# Side-chain changes in a nanobody against a Microbacterium winged helix protein

Target, from a Microbacterium winged helix DNA-binding domain-containing protein: MNGTTWLSGANADSPRVSPVHRVRLAPAAARLWRVVAPDGRVIGHLQALGDGPSVRWVAKRFHVASRAFRELGEFWSADDAVQSLLFAR

Starting binder, a 113-residue nanobody: DVQLQASGGGSVQAGGSLRLSCVASQNIVSIASMGWYRQVPGSQRERVALIGRGGAFYAGSVEGRFTISRDNAKNSIYLQMNNLKPEDSAVYYCRAFTRGEYWGQGTQVTVSS

The site comprises target helix residues V20, H21, D79, D80, Q83, S84 and L86, strand residue F75, and loop residues including R16, S18, W76 and F87. The binder's CDR2 covers the aromatic side of this surface, CDR1 meets target D80, and CDR3 reaches target R16, S18 and D79. Framework R47 of the binder lies against target H21, L86 and F87.

All changes are in the binder, which is numbered sequentially rather than by an antibody scheme. Each variant is built on the running best, initially the starting binder, and compared with it. Every structure and outcome here is a model's prediction, untested by experiment.

Variant 1. L50F/Y58Q/A59V alters CDR2, where L50 rests against target D80, Q83 and F87, while Y58 and A59 only graze F87. The variant ranks worse, and the model cannot place it reliably. A rigid phenyl ring may fit position 50 less well than leucine, but the other changes could equally be responsible.

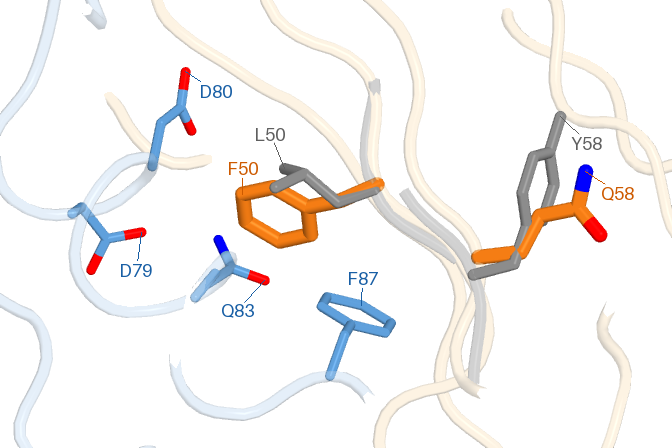
L50F and Y58Q laid onto the earlier pose near target D79, D80, Q83 and F87, with old side chains gray, new ones orange and target residues blue. Dashes in these pictures mark polar contacts in a single prediction; the description keeps to bonds found in a majority of the models.

Variant 2. R53P/Y58K replaces the CDR2 arginine lying against target W76 and the tyrosine at the edge of target F87. Predicted binding is reduced, with no dependable pose. Proline cannot offer tryptophan a long side chain and also constrains the backbone, either of which may contribute.

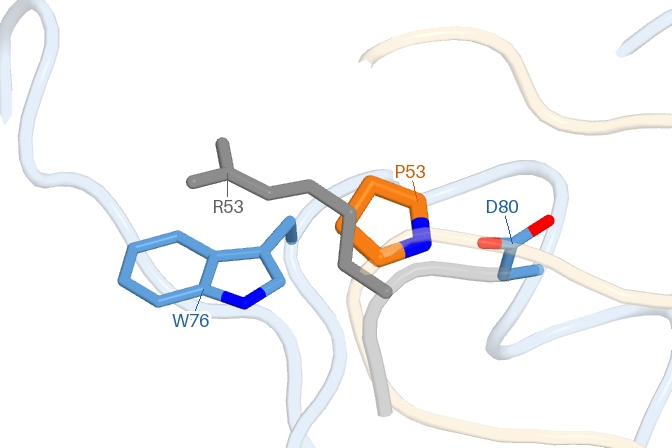
R53P laid onto the earlier pose, with target W76 and D80.

Variant 3. L50Y/Y58R again changes the leucine against target D80, Q83 and F87, along with peripheral Y58. Predicted binding is essentially unchanged, and the running best stays. Y50 keeps the leucine's partners and adds a hydrogen bond to the D80 backbone, while R58 still just brushes F87. Binder R47 loses its side-chain hydrogen bond and packing with target H21, which may offset the new bond. Position 50 can apparently accommodate a ring.

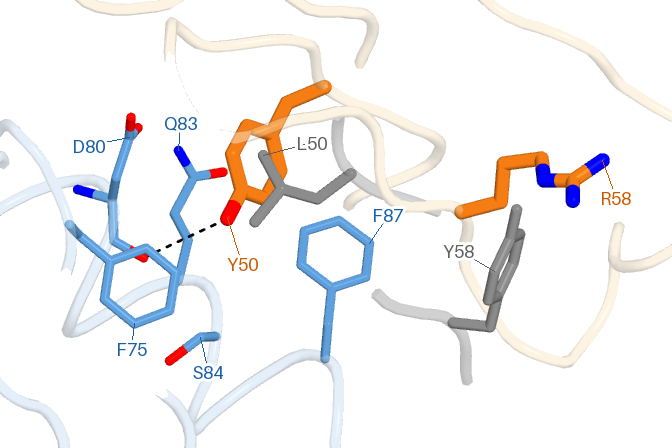
L50Y and Y58R with target F75, D80, Q83, S84 and F87.

Variant 4. L50I/F57W/Y58F changes the CDR2 residues around target F87. L50 also meets target D80 and Q83, F57 meets target F75 and S84, and Y58 makes little contact. The result is a predicted loss, without a reliable placement. Tryptophan may be too bulky at 57, or isoleucine's branching may be awkward at 50.

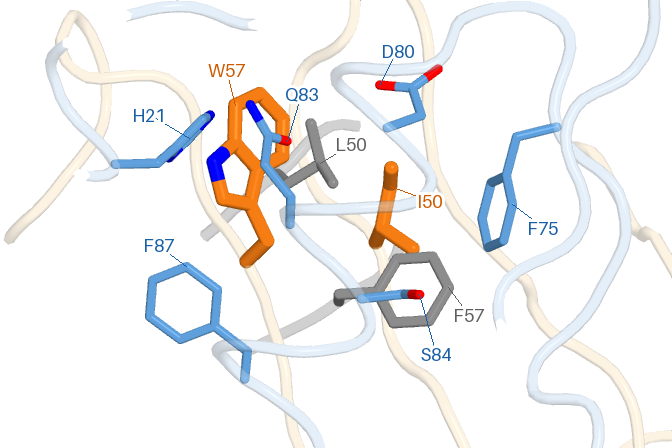
F57W and L50I with target H21, F75, D80, Q83, S84 and F87.

Variant 5. G52P/R95Q replaces a CDR2 glycine that skims target D80 and the CDR3 arginine that forms a salt bridge with target D79. This variant ranks worse, and its pose is uncertain. Neutral glutamine cannot keep the charge pair, and proline may distort a backbone suited to glycine.

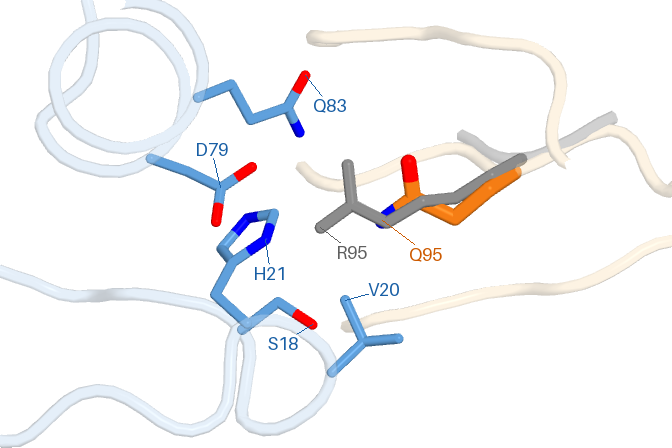
R95Q with target S18, V20, H21, D79 and Q83.

Variant 6. In S33L/R99Q, the original CDR1 serine hydrogen-bonds to target D80, and the CDR3 arginine makes a backbone hydrogen bond to target R16. Predicted binding is reduced, and no convincing complex emerges. Leucine is the likelier cause, since it puts a larger, nonpolar group where a hydroxyl met a carboxylate.

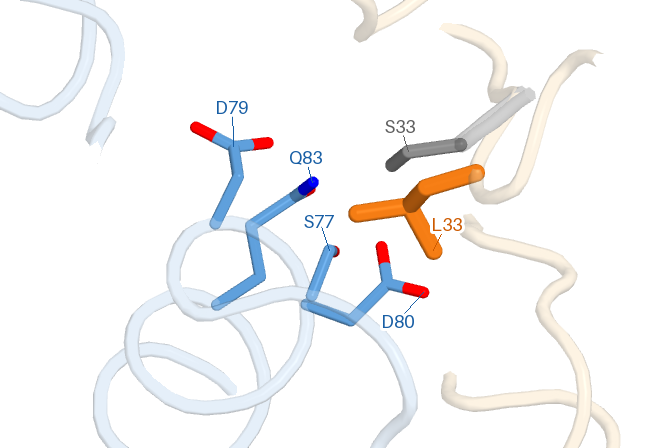
S33L laid onto the earlier pose, with target S77, D79, D80 and Q83.

Variant 7. M34K/G54K/T98D adds a charge to each CDR. M34 and G54 have no consistent target contact, and T98 only brushes target R16. Predicted binding is improved, and this becomes the running best. K54 lies against target E74, forming a salt bridge and a backbone-to-backbone hydrogen bond, and binder R53 also pairs with E74. K34 grazes target D80, and D98 has no stable partner. Binder R47 loses its packing against target H21, and binder R99 its bond to R16. Engaging acidic E74 plausibly explains the gain, although no change is tested alone.

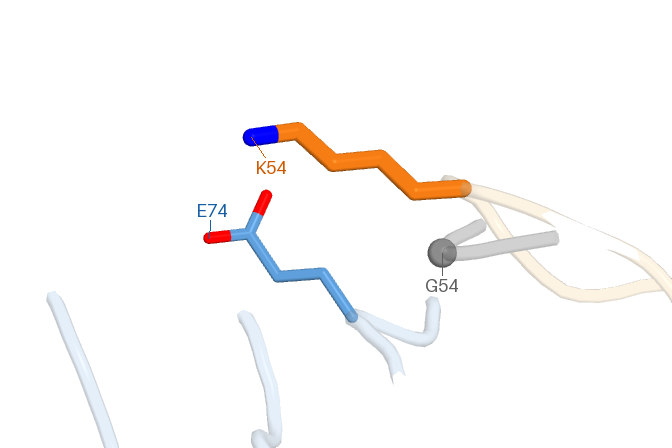
G54K and target E74, with the old binder laid onto the new pose.

Variant 8. F57L/R99S shrinks two side chains. In the running best, F57 contacts target L72, F75, S84 and F87, and R99 sits close to the like charge of target R16. The predicted gain is large, and both changes are carried forward. L57 keeps F75, S84 and F87 but not L72, and S99 only skims R16. Binder G60 gains a backbone-to-backbone hydrogen bond with target A88, while binder R53 leaves both its E74 salt bridge and the like charge of target R56. Leucine may let the binder seat more closely, and serine probably relieves repulsion.

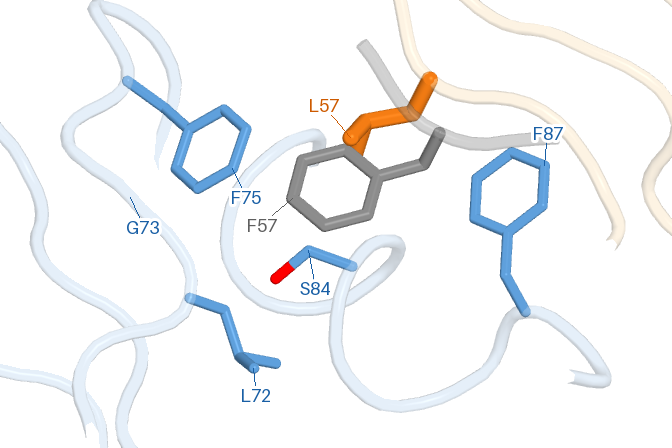
F57L with target L72, G73, F75, S84 and F87.

Variant 9. S33T/F97Y adds a methyl group and a hydroxyl, respectively. S33 now hydrogen-bonds to target D79, D80 and Q83, and F97 in CDR3 lies across target R16, V17, S18 and D79. The variant ranks far worse. The pose shifts: T33 bonds only to D80, Y97 trades the R16–S18 loop for D80, and binder R47 loses its hydrogen bond to target H21. Binder R53 also approaches positively charged target R56. At least one of these positions seems to have little room for additions.

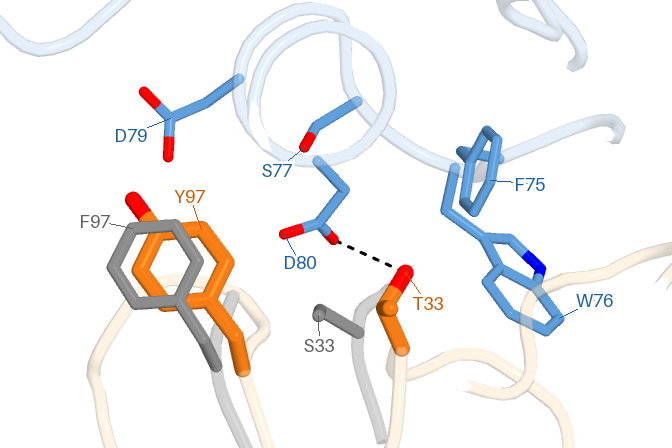
F97Y and S33T with target F75, W76, S77, D79 and D80, the old binder laid onto the new pose.

Variant 10. R53V/F97T puts short, branched residues in place of the arginine against target W76 and the phenylalanine spanning target R16–S18 and D79. Predicted binding is sharply reduced, and the model settles on no trustworthy pose. Both replacements probably lack the reach to cover these surfaces.

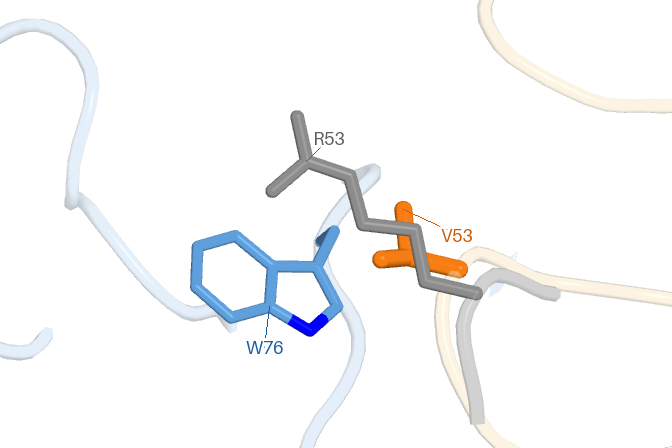
R53V laid onto the earlier pose, with target W76.

Variant 11. A59M/F97D changes an alanine at the edge of target F87 and A88, and again the ring over target R16–S18 and D79. A large predicted loss follows, with the placement unresolved. Aspartate removes the aromatic surface and would bring negative charge near D79, making it the more likely cause.

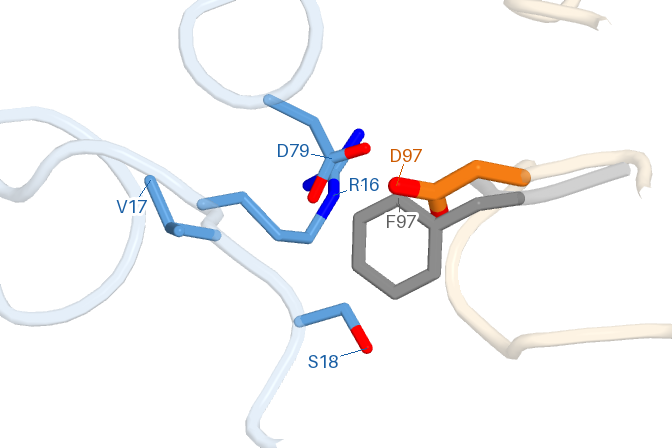
F97D laid onto the earlier pose, with target R16, V17, S18 and D79.

Variant 12. A32N/R53K enlarges a CDR1 alanine that lightly touches target S77 and D80, and swaps the arginine against target W76 for lysine. It ranks worse. N32 and K53 both contact W76, and binder A59 settles against target F87. However, the hydrogen bonds from binder S33 to target Q83 and from binder G60 to target A88 disappear. The extra packing apparently does not compensate for them.

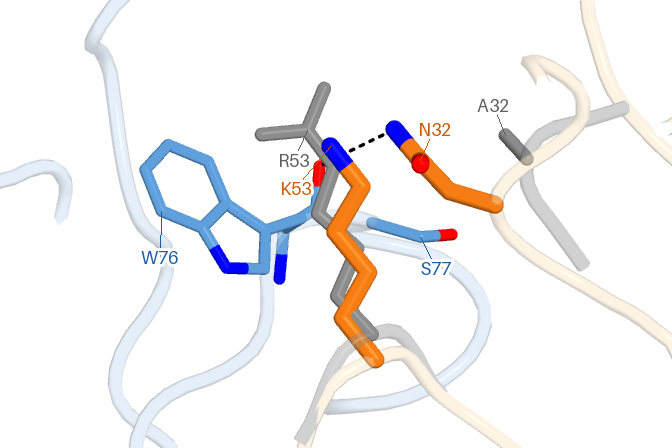
A32N and R53K with target W76 and S77.

Variant 13. L57S/D98T/S99R replaces the leucine against target F75, S84 and F87, and restores the starting residues at 98 and 99, where D98 and S99 just brush target R16. Predicted binding is greatly reduced, and no pose is well supported. Serine would leave the phenylalanines poorly covered, and arginine could renew the repulsion with R16.

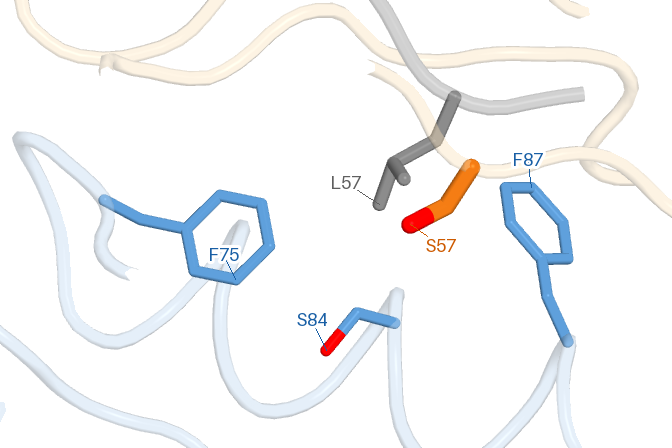
L57S with target F75, S84 and F87.

Variant 14. I51S/L57V/Y58W changes the same leucine against target F75, S84 and F87, plus I51 and Y58, which graze target D80 and F87 respectively. The variant ranks far worse. V57 retains the phenylalanines but loses S84, S51 and W58 make only slight contact, and binder R53 moves against like-charged target R56. Valine may be too short, and serine at 51 may weaken the binder's own core.

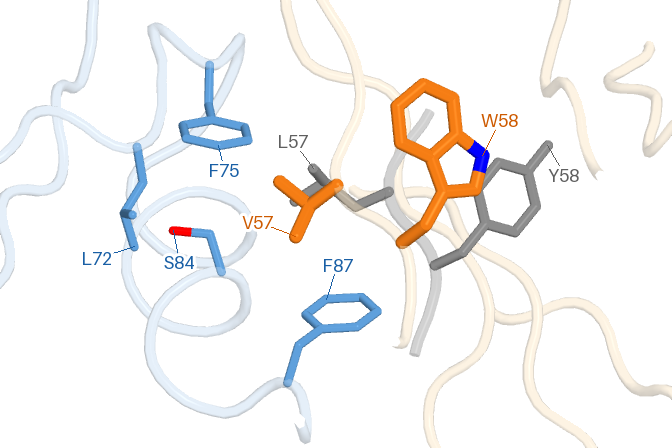
L57V and Y58W with target L72, F75, S84 and F87.

Variant 15. D98Q/E101Y removes two acidic CDR3 residues. D98 skims target R16, while E101 hydrogen-bonds to target S18 and rests against target V20. The predicted loss is large, and the binder's position is uncertain. Tyrosine may be unable to reproduce the S18 bond, and less negative charge near R16 could add to the cost.

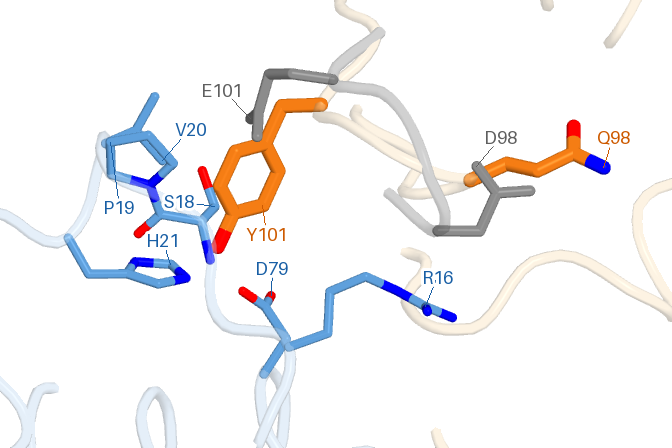
E101Y and D98Q laid onto the earlier pose, with target R16, S18, P19, V20, H21 and D79.

Variant 16. L57D/Y58T replaces the leucine contacting target F75, S84 and F87 and the tyrosine bordering F87. Predicted binding is much reduced, with no credible pose. Burying a carboxylate between aromatic rings is usually costly, which points to position 57.

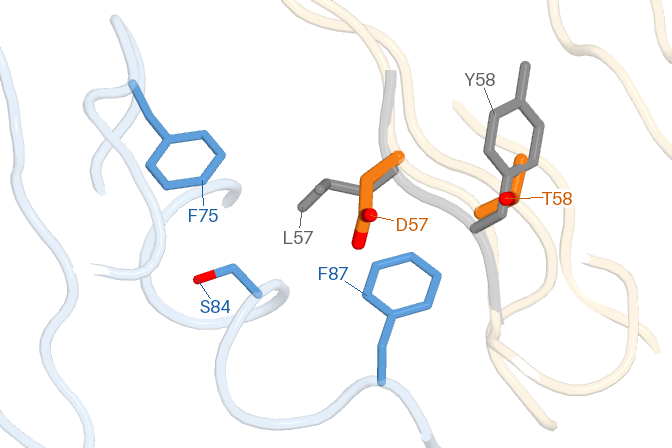
L57D and Y58T laid onto the earlier pose, with target F75, S84 and F87.

Variant 17. L57F/S99A returns phenylalanine to the position facing target F75, S84 and F87, and removes the hydroxyl from the serine beside target R16. It ranks far worse. F57 regains target L72, but the pose shifts and binder G60 loses its bond to target A88. A99 remains in slight contact with R16. Because the loss occurs without arginine at 99, leucine at 57 probably contributes to the gain in variant 8, though S99A is not tested separately.

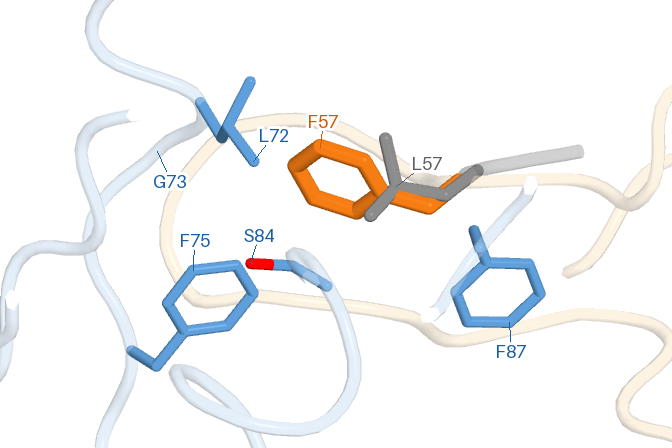
L57F with target L72, G73, F75, S84 and F87.

Variant 18. R53Y/A59L replaces the arginine against target W76 and the alanine bordering target F87 and A88. The outcome is a predicted loss. Y53 spreads over target R56, E74, F75 and W76 and makes a backbone-to-backbone hydrogen bond with E74, while L59 contacts A88. These broader contacts do not explain the result.

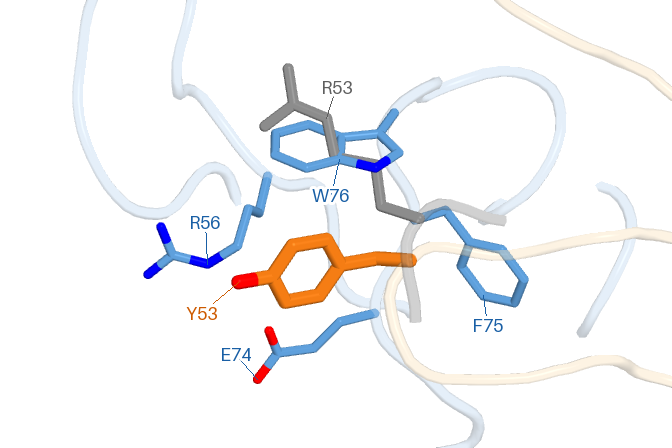
R53Y with target R56, E74, F75 and W76, the old binder laid onto the new pose.

The overall best is variant 8, which carries M34K/G54K/F57L/T98D/R99S. It ranks far better than the starting binder, and its interface is predicted with confidence.

Final sequence: DVQLQASGGGSVQAGGSLRLSCVASQNIVSIASKGWYRQVPGSQRERVALIGRKGALYAGSVEGRFTISRDNAKNSIYLQMNNLKPEDSAVYYCRAFDSGEYWGQGTQVTVSS

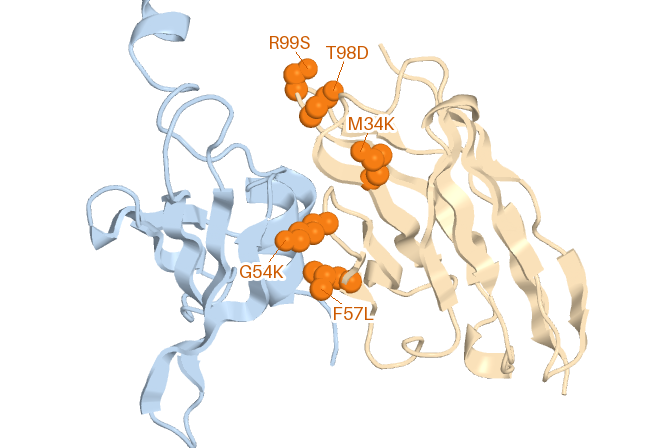
The whole final complex, with the target pale blue, the binder pale orange and side chains that differ from the start as orange spheres.

Since every variant combines changes, preferences at single positions are inferences. On the target's aromatic side, the predictions favor leucine at binder position 57 against F75, S84 and F87, leucine or possibly tyrosine at 50, and arginine at 53 against W76. Lysine at 54, near target E74, accompanies a predicted gain, though that contact is not among the main ones in the final model.

At the target's acidic helix, the predictions favor a small serine at binder position 33, bonding to D79, D80 and Q83, and arginine at 95, pairing with D79. Along target R16–V20, they favor phenylalanine at 97, a small neutral serine at 99 and glutamate at 101. The binder's framework completes the modelled interface, with Y37 bonding to target Q83, R47 to target H21 and the G60 backbone to target A88.

The predictions argue against bulkier, shorter or polar side chains at binder position 57, enlarging S33, replacing F97 and putting proline in CDR2. Positive charge near target R16 or R56 also appears best avoided, as does extra packing that costs existing hydrogen bonds.